# Mutating a minibinder against spore protein YkvP

The target is spore protein YkvP from *Anaerosolibacter carboniphilus*, possibly a single domain of it.

Target sequence: MVLIGNGGREWKSYRKDSVQILLKPLVERGYNIAIWGKRWDHFNEELMGFKIPPHMLKGELPYEETNKVYNSARIILGLQNDHDMLTSRTFEVMGSGGFLLTVPTQSVTKMFTNNVHLCCASSPEDTVNLVNYFLKNTSARQEIALNGQREVYLKHSYKERARQILDFCSLVERN

Starting binder: ESQISSESAMIIVLLVKYIPNMTPSLARDIKKFNRLAEAEDDKSAKKQLKKIIKKFGLTKKQLEDMADHVDLFDDIIDDLE

Computed backbone of the complex, before any changes:
Amino acid sequence: MVLIGNGGREWKSYRKDSVQILLKPLVERGYNIAIWGKRWDHFNEELMGFKIPPHMLKGELPYEETNKVYNSARIILGLQNDHDMLTSRTFEVMGSGGFLLTVPTQSVTKMFTNNVHLCCASSPEDTVNLVNYFLKNTSARQEIALNGQREVYLKHSYKERARQILDFCSLVERN
Amino acid sequence: ESQISSESAMIIVLLVKYIPNMTPSLARDIKKFNRLAEAEDDKSAKKQLKKIIKKFGLTKKQLEDMADHVDLFDDIIDDLE
């Protein structure tokens, strides 16, 4: 299993919840996890209530290696940092055909359907149950990953917003 | 021509959120960022972002808020430190 993303600077309250739901139960049970990204050496063990074994911390992932990691991992853990806006990593994972296990924030559930495009864990116990199931059930995992990839391709509200902004930029430059 | 990436789209949305007025100067700078990103010139796109940040006076706190959504802003913060 793989987690790709930078660690928090102050470990904001929802980032804490995401880590405790998705990462803590798997680390404590000794699952094989590779964690890629900056600032995981600033992980606040006292606040989070667990330690990350140093061998799980892989450091920064070169950009050219990212798709290879997404495609070789059976399950990708997607932390969320905010209720109201997704991370860009969410779209990168799903767009590459990766199977995303994340948390059911408002932004996730507004844009994607649980158990169709991705899976959401609402508790540490959910995380363990979902991981155990999807490590064994390759066909179900691949179907969800394919649906999620298709959904990201077809529906991406931030791309539409950016297009509208760029059109307005062109208008402003002309006047 | 090239489609805008998810990351670049989110960057553009965040820049407009934190910069108060769409002036011709900002409009030109955003369009330049988009052209560099669509050309996959990541080094120049990042340099253009740093130029926008400095020119329009984005604070470290604002950059930290953006980094919650797009990891590239963490790289920019590190470069400015």

All structures and binding effects here are computed and would need experiments to confirm them.

## Mutant 1

The binder gets threonine in place of Ala27, arginine in place of Glu64, threonine in place of Asp68 and glutamate in place of Asp74. Ala27 touches the target's Cys169 and Val172, while the three acids meet its basic patch of Arg9, Lys12, Arg15 and Arg39. Does binding improve?

No, predicted binding is worse, and no reliable pose emerges. Removing negative charge opposite that patch may be responsible.

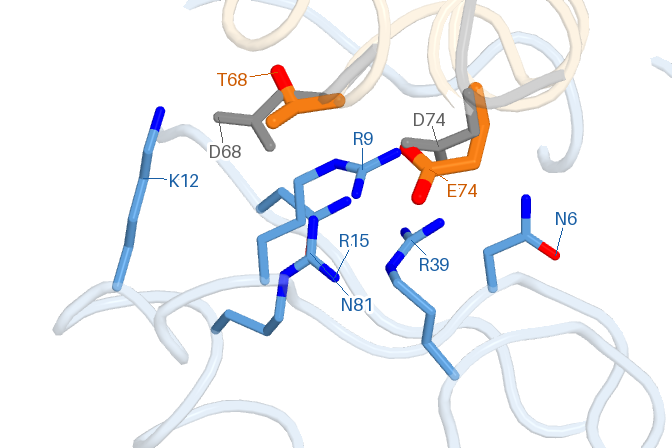
Glutamate in place of Asp74 and threonine in place of Asp68, overlaid on the earlier pose near target Arg9, Lys12, Arg15 and Arg39, with old side chains gray, new ones orange and target residues blue. Throughout, dashed lines are the polar contacts of just the one model drawn; a bond that most other predictions lack is treated as absent in the text.

## Mutant 2

This mutant has asparagine in place of Met10, phenylalanine in place of Val13, histidine in place of Lys31 and glutamine in place of Asp74. Met10 nestles among the target's Met85, Phe91 and Tyr158, Val13 touches its Arg161, and Lys31 and Asp74 form salt bridges. What happens to the interaction?

It is predicted to hold, and the start remains the working design. Asn10 hydrogen-bonds to the target's Leu86, Ser88 and Tyr158, and Phe13 spreads across its Met85, Tyr158 and Ile165. These gains may offset the salt bridges that His31 and Gln74 trade for hydrogen bonds.

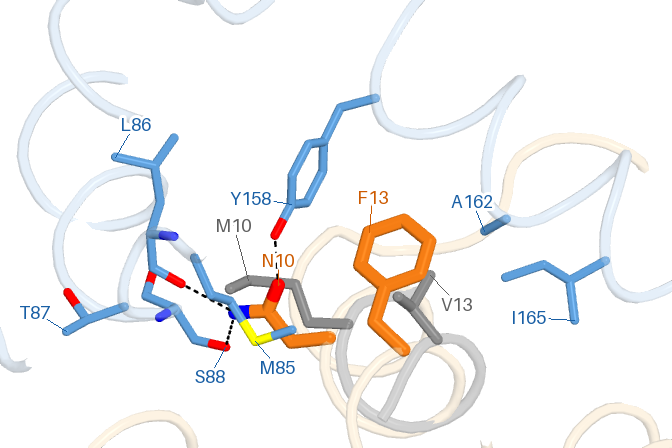
Asparagine in place of Met10 and phenylalanine in place of Val13, with target Met85, Ser88, Tyr158 and Ile165.

## Mutant 3

Is the binder stronger or weaker with glycine in place of Met10, tryptophan in place of Pro24 and tyrosine in place of Asn34? Met10 fills the pocket by the target's Phe91, Pro24 touches its Val172, and Asn34 its Leu166.

Weaker, by prediction, with no dependable pose. Glycine would empty the pocket and may destabilize the first helix, though the two bulky aromatics could also interfere.

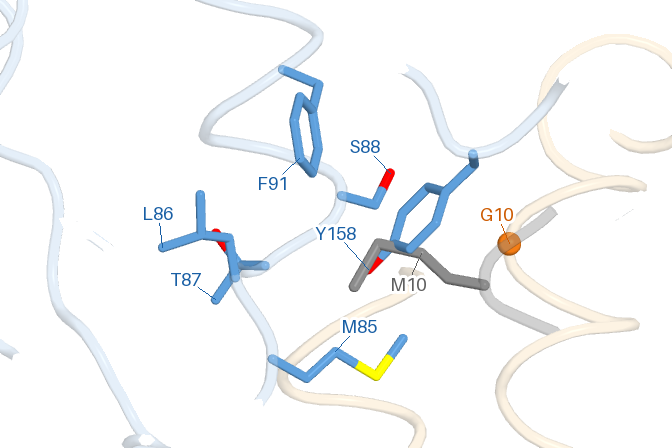
Glycine in place of Met10, with target Met85, Phe91 and Tyr158.

## Mutant 4

Here the binder has tyrosine in place of Leu14, alanine in place of Met22 and aspartate in place of Lys61. Leu14 touches the target's Met85, Met22 covers its Phe168, Cys169 and Val172, and Lys61 lies near its like-charged Lys12. Is binding raised, lowered or preserved?

Predicted binding falls sharply, and the pose is uncertain. Alanine is probably too short to cover the hydrophobic patch reached from loop position 22.

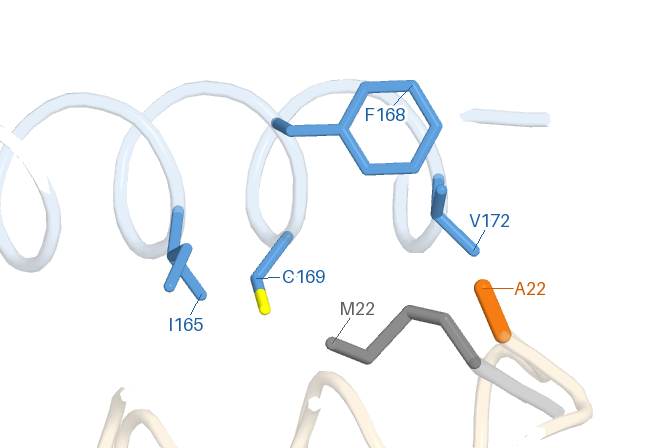
Alanine in place of Met22, with target Phe168, Cys169 and Val172.

## Mutant 5

Does binding improve with arginine in place of Leu14, isoleucine in place of Ala27 and arginine in place of Lys61? The old residues sit by the target's Met85, Cys169 and Lys12, respectively.

No, it is predicted to be far worse, again without a trustworthy pose. Arginine may suit the greasy Met85 contact poorly, and isoleucine may crowd the second helix against the target.

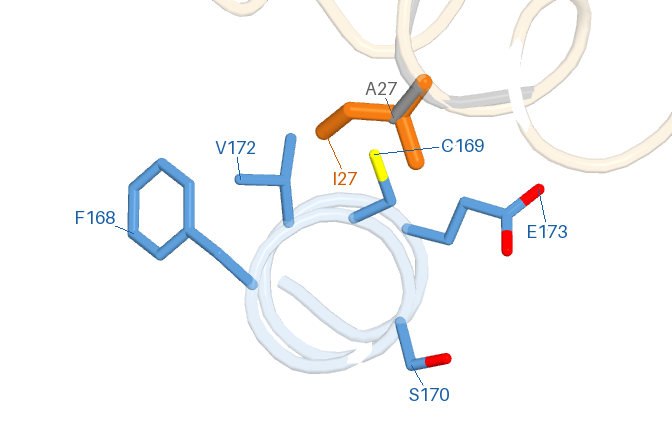
Isoleucine in place of Ala27, overlaid on the earlier pose near target Cys169 and Val172.

## Mutant 6

The binder receives arginine in place of Gln3, tyrosine in place of Ile4 and glutamate in place of Asp71. Gln3 has no stable contact, Ile4 touches the target's Lys159, and Asp71 pairs with its Arg89. What does this do to the interaction?

The modelled interaction tightens, and this becomes the working design. Glu71 keeps the salt bridge and also reaches the target's Gly5 and Asn6, hydrogen-bonding to the Asn6 backbone. Arg3 leans on the target's Tyr63, despite lying near its Arg89. The added reach plausibly outweighs the contact lost by Tyr4.

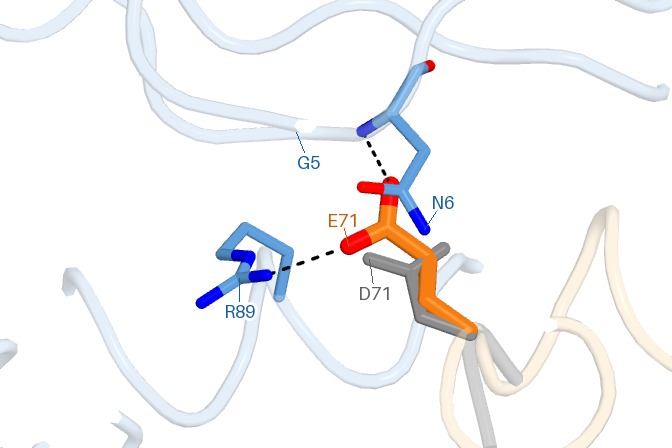
Glutamate in place of Asp71, with target Gly5, Asn6 and Arg89.

## Mutant 7

Is the binder stronger or weaker with proline in place of Arg3, valine in place of Met10 and asparagine in place of Asp68? Arg3 touches the target's Tyr63, Met10 fills its pocket, and Asp68 pairs with its Arg15.

It is predicted to be weaker. Pro3 loses Tyr63, the shorter Val10 misses Met85 and Phe91, and neutral Asn68 gives up the salt bridge. Any of these losses could contribute.

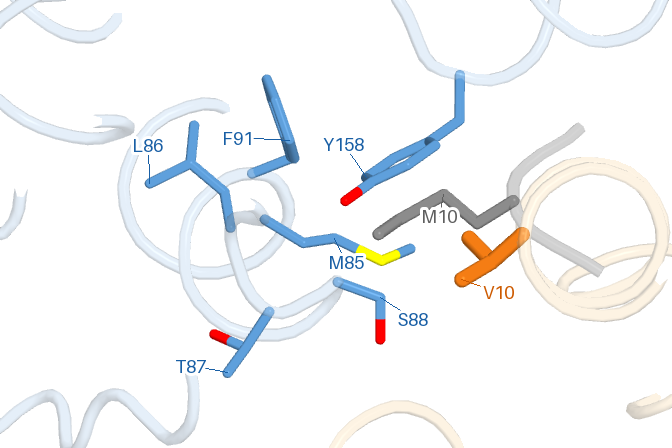
Valine in place of Met10, with target Met85, Ser88, Phe91 and Tyr158.

## Mutant 8

This mutant has leucine in place of Met10, isoleucine in place of Met22 and histidine in place of Lys31. The methionines cover hydrophobic patches, and Lys31 bonds to the target's Ser170 and Glu173. Is binding raised, lowered or preserved?

It is lowered in the prediction. Leu10 loses the target's Met85 and Phe91, and Ile22 keeps only its Phe168, suggesting that branched chains lack methionine's reach. His31 hydrogen-bonds to both of lysine's partners but forms no salt bridge.

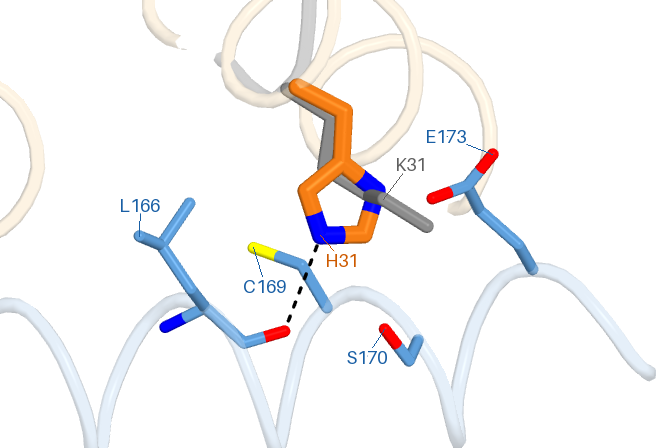
Histidine in place of Lys31, with target Leu166, Cys169, Ser170 and Glu173.

## Mutant 9

The mutations are arginine in place of Glu1, arginine in place of Glu64, phenylalanine in place of Val70 and valine in place of Ile77. Glu1 and Val70 graze the target's Tyr63 and Ser88, respectively, while Glu64 and Ile77 touch its Arg9. Does binding improve?

No, computed binding is worse. Phe70 settles against Ser88 and Val77 keeps its contact, but Arg64 now puts positive charge beside Arg9, a likely source of repulsion.

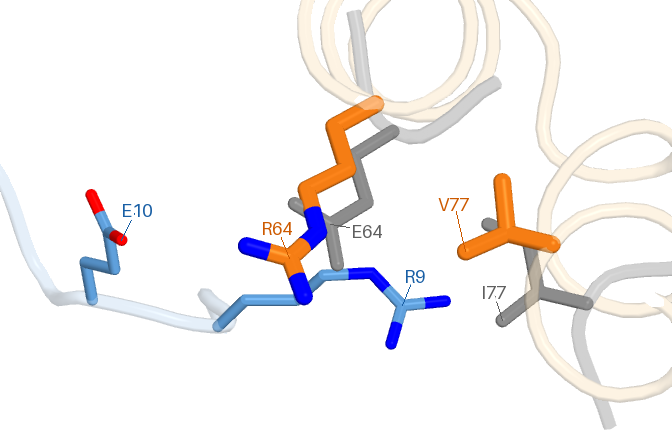
Arginine in place of Glu64 and valine in place of Ile77, with target Arg9 and Glu10.

## Mutant 10

What happens to the interaction with asparagine in place of Ser6, glutamine in place of Glu7 and glutamine in place of His69? Ser6 brushes the target's Tyr63, Glu7 sits near its like-charged Glu92, and His69 meets its Asp82, Met85 and Ser88.

It is predicted to tighten, giving a new working design. The binder's Asn6 hydrogen-bonds to Tyr63, and Gln69 leaves Asp82 but adds a backbone hydrogen bond with Ser88. Gln7 turns a probable repulsion into a hydrogen bond with Glu92, which may explain part of the gain.

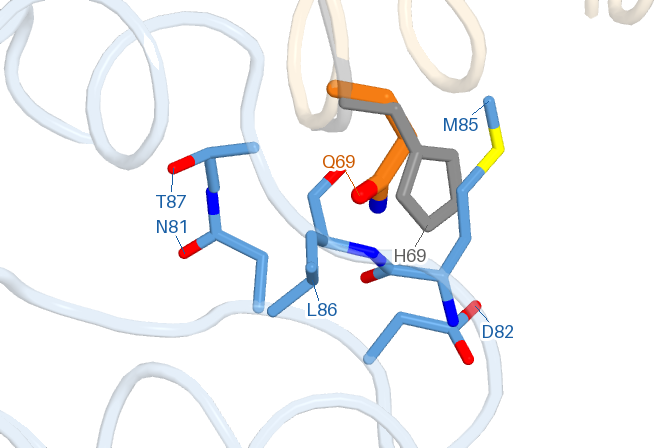
Glutamine in place of His69, with target Asp82 and Met85.

## Mutant 11

The binder gets serine in place of Glu1, lysine in place of Ser5, glutamate in place of Lys31 and tyrosine in place of Asp75. The first two have no lasting contacts, Lys31 pairs with the target's Glu173, and Asp75 with its Lys38. Is this binder stronger or weaker?

Much stronger, by prediction, and it becomes the working design. Tyr75 lies against Lys38 and hydrogen-bonds to the target's Glu60. Glu31 adds a hydrogen bond to the backbone of the target's Ser170, although it faces the like-charged Glu173. Ser1 and Lys5 make little or no contact. The new bonds may help, but with two salt bridges gone, the contacts do not fully explain so large a gain.

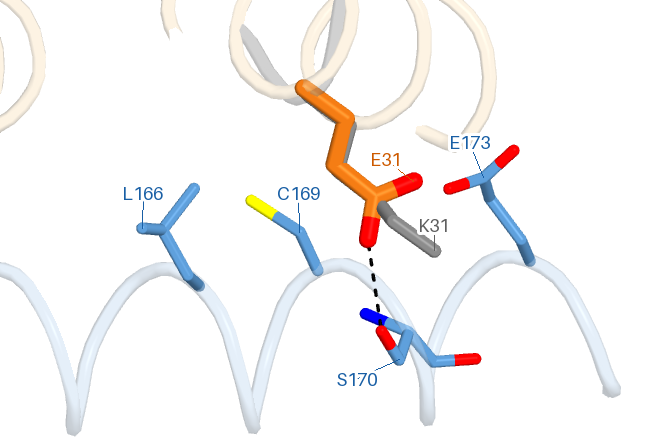
Glutamate in place of Lys31, with target Cys169, Ser170 and Glu173.

## Mutant 12

Is binding raised, lowered or preserved by valine in place of Arg3, arginine in place of Lys61 and histidine in place of Glu71? Arg3 touches the target's Tyr63, Lys61 now pairs with its Glu10, and Glu71 links its Asn6 and Arg89.

Predicted binding drops steeply. Val3 keeps Tyr63, but Arg61 loses its partner, and His71 shifts toward the target's Glu92, abandoning both the Asn6 hydrogen bond and the Arg89 salt bridge. Position 71 seems to need an acid.

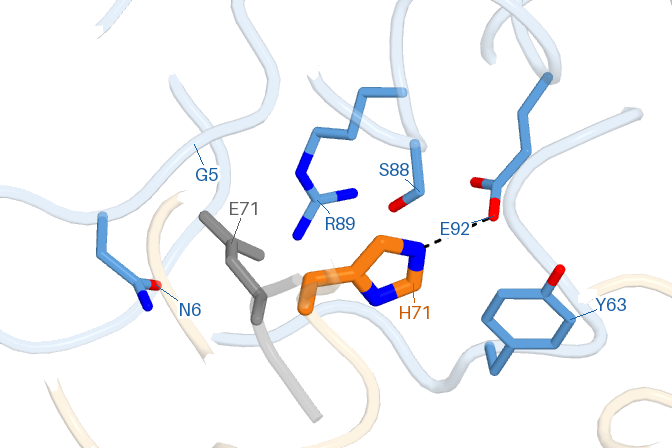
Histidine in place of Glu71, with target Asn6, Arg89 and Glu92.

## Mutant 13

This mutant has leucine in place of Met10, leucine in place of Ala27 and arginine in place of Glu31. Met10 occupies the target's pocket, Ala27 touches its Cys169 and Val172, and Glu31 holds its Ser170. Does binding improve?

No, it is predicted to be far worse. Leu10 loses the target's Thr87, and Arg31 pairs with its Glu173 but releases the Ser170 backbone. Leu27 reaches the target's Phe168, yet the binder's Met22 and Ile30 lose Cys169, suggesting that extra bulk pushes them away.

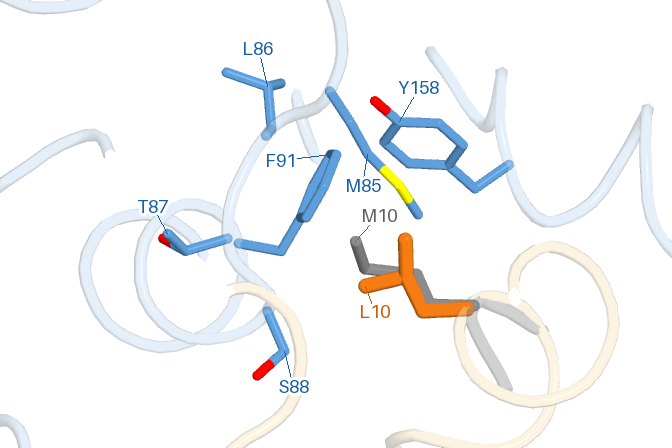
Leucine in place of Met10, with target Thr87, Ser88, Phe91 and Tyr158.

## Mutant 14

What happens to the interaction with valine in place of Gln7, arginine in place of Glu31 and arginine in place of Lys61? The old residues bond to the target's Glu92, Ser170 and Glu10, respectively.

The modelled interaction loosens greatly. Val7 cannot hydrogen-bond to Glu92, and the binder's Tyr75 loses its bond to the target's Glu60. Arg61 keeps its salt bridge, while Arg31 again gains Glu173 at the expense of the Ser170 backbone. The lost hydrogen bonds may matter more than the added charge pair.

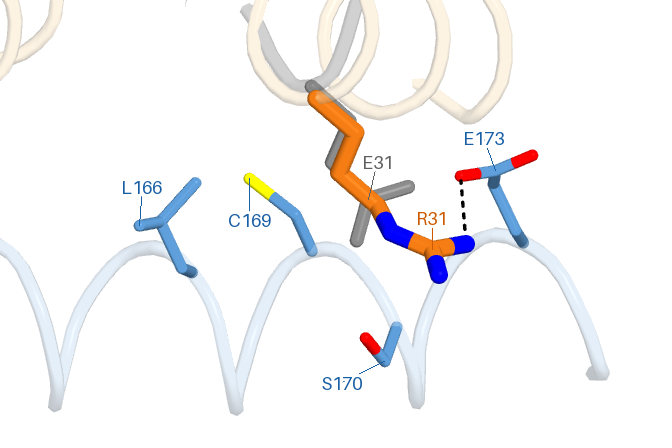
Arginine in place of Glu31, with target Ser170 and Glu173.

## Mutant 15

The binder has glutamine in place of Asn6, glutamate in place of Gln7, lysine in place of Glu31 and glutamine in place of Asn34. The old residues meet the target's Tyr63, Glu92, Ser170 and Leu166, respectively. Is this binder stronger or weaker?

Weaker, according to the prediction. Gln34 keeps its contact, but Gln6 loses its hydrogen bond and Glu7 again sets an acid beside Glu92. Lys31 restores the salt bridge to the target's Glu173, apparently without making up for those losses.

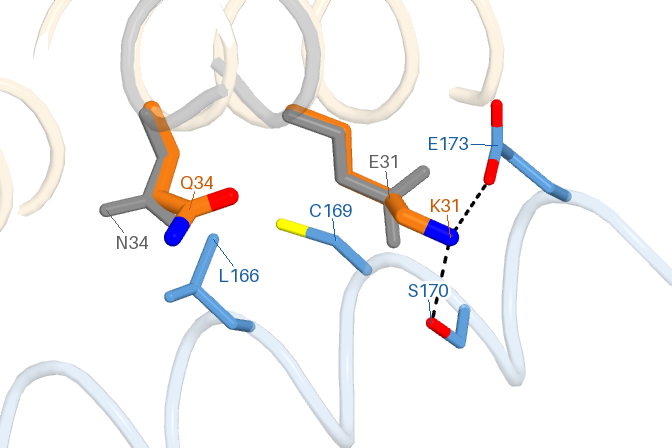
Lysine in place of Glu31 and glutamine in place of Asn34, with target Leu166, Ser170 and Glu173.

## What the target wants from a binder

The best design is mutant 11, which also carries the mutations of mutants 6 and 10. It has a confidently modelled interface and is predicted to bind far better than the start.

Final binder: SSRYKNQSAMIIVLLVKYIPNMTPSLARDIEKFNRLAEAEDDKSAKKQLKKIIKKFGLTKKQLEDMADQVELFDYIIDDLE

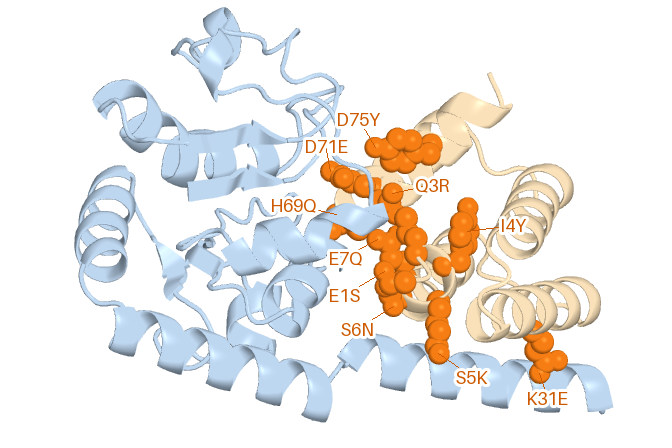
The final complex, with the target pale blue, the binder pale orange and side chains that differ from the start shown as orange spheres.

Every mutant combines several mutations, so preferences at single positions are inferences.

On the hydrophobic surfaces, the predictions favor long, flexible methionines at binder positions 10 and 22, leucine at 14 and a small alanine at 27. Asparagine at 10 appears tolerable, at least in a mutant that also has phenylalanine at 13.

Around the target's Tyr63, Ser88 and Glu92, they favor arginine at binder position 3 and neutral amides at 6, 7 and 69. Acids at 64, 68 and 74 suit the target's basic patch, and glutamate at 71 spans its Asn6 and Arg89. Tyrosine at 75 and glutamate at 31 arrive together in the largest predicted gain, each trading a salt bridge for a hydrogen bond.

The predictions argue against branched side chains at 10 and 22, extra bulk at 27, an acid at 7, arginine at 64 and a return to positive charge at 31. They also favor keeping Lys61, since every mutant that replaces it fares far worse, though the contacts do not consistently show why.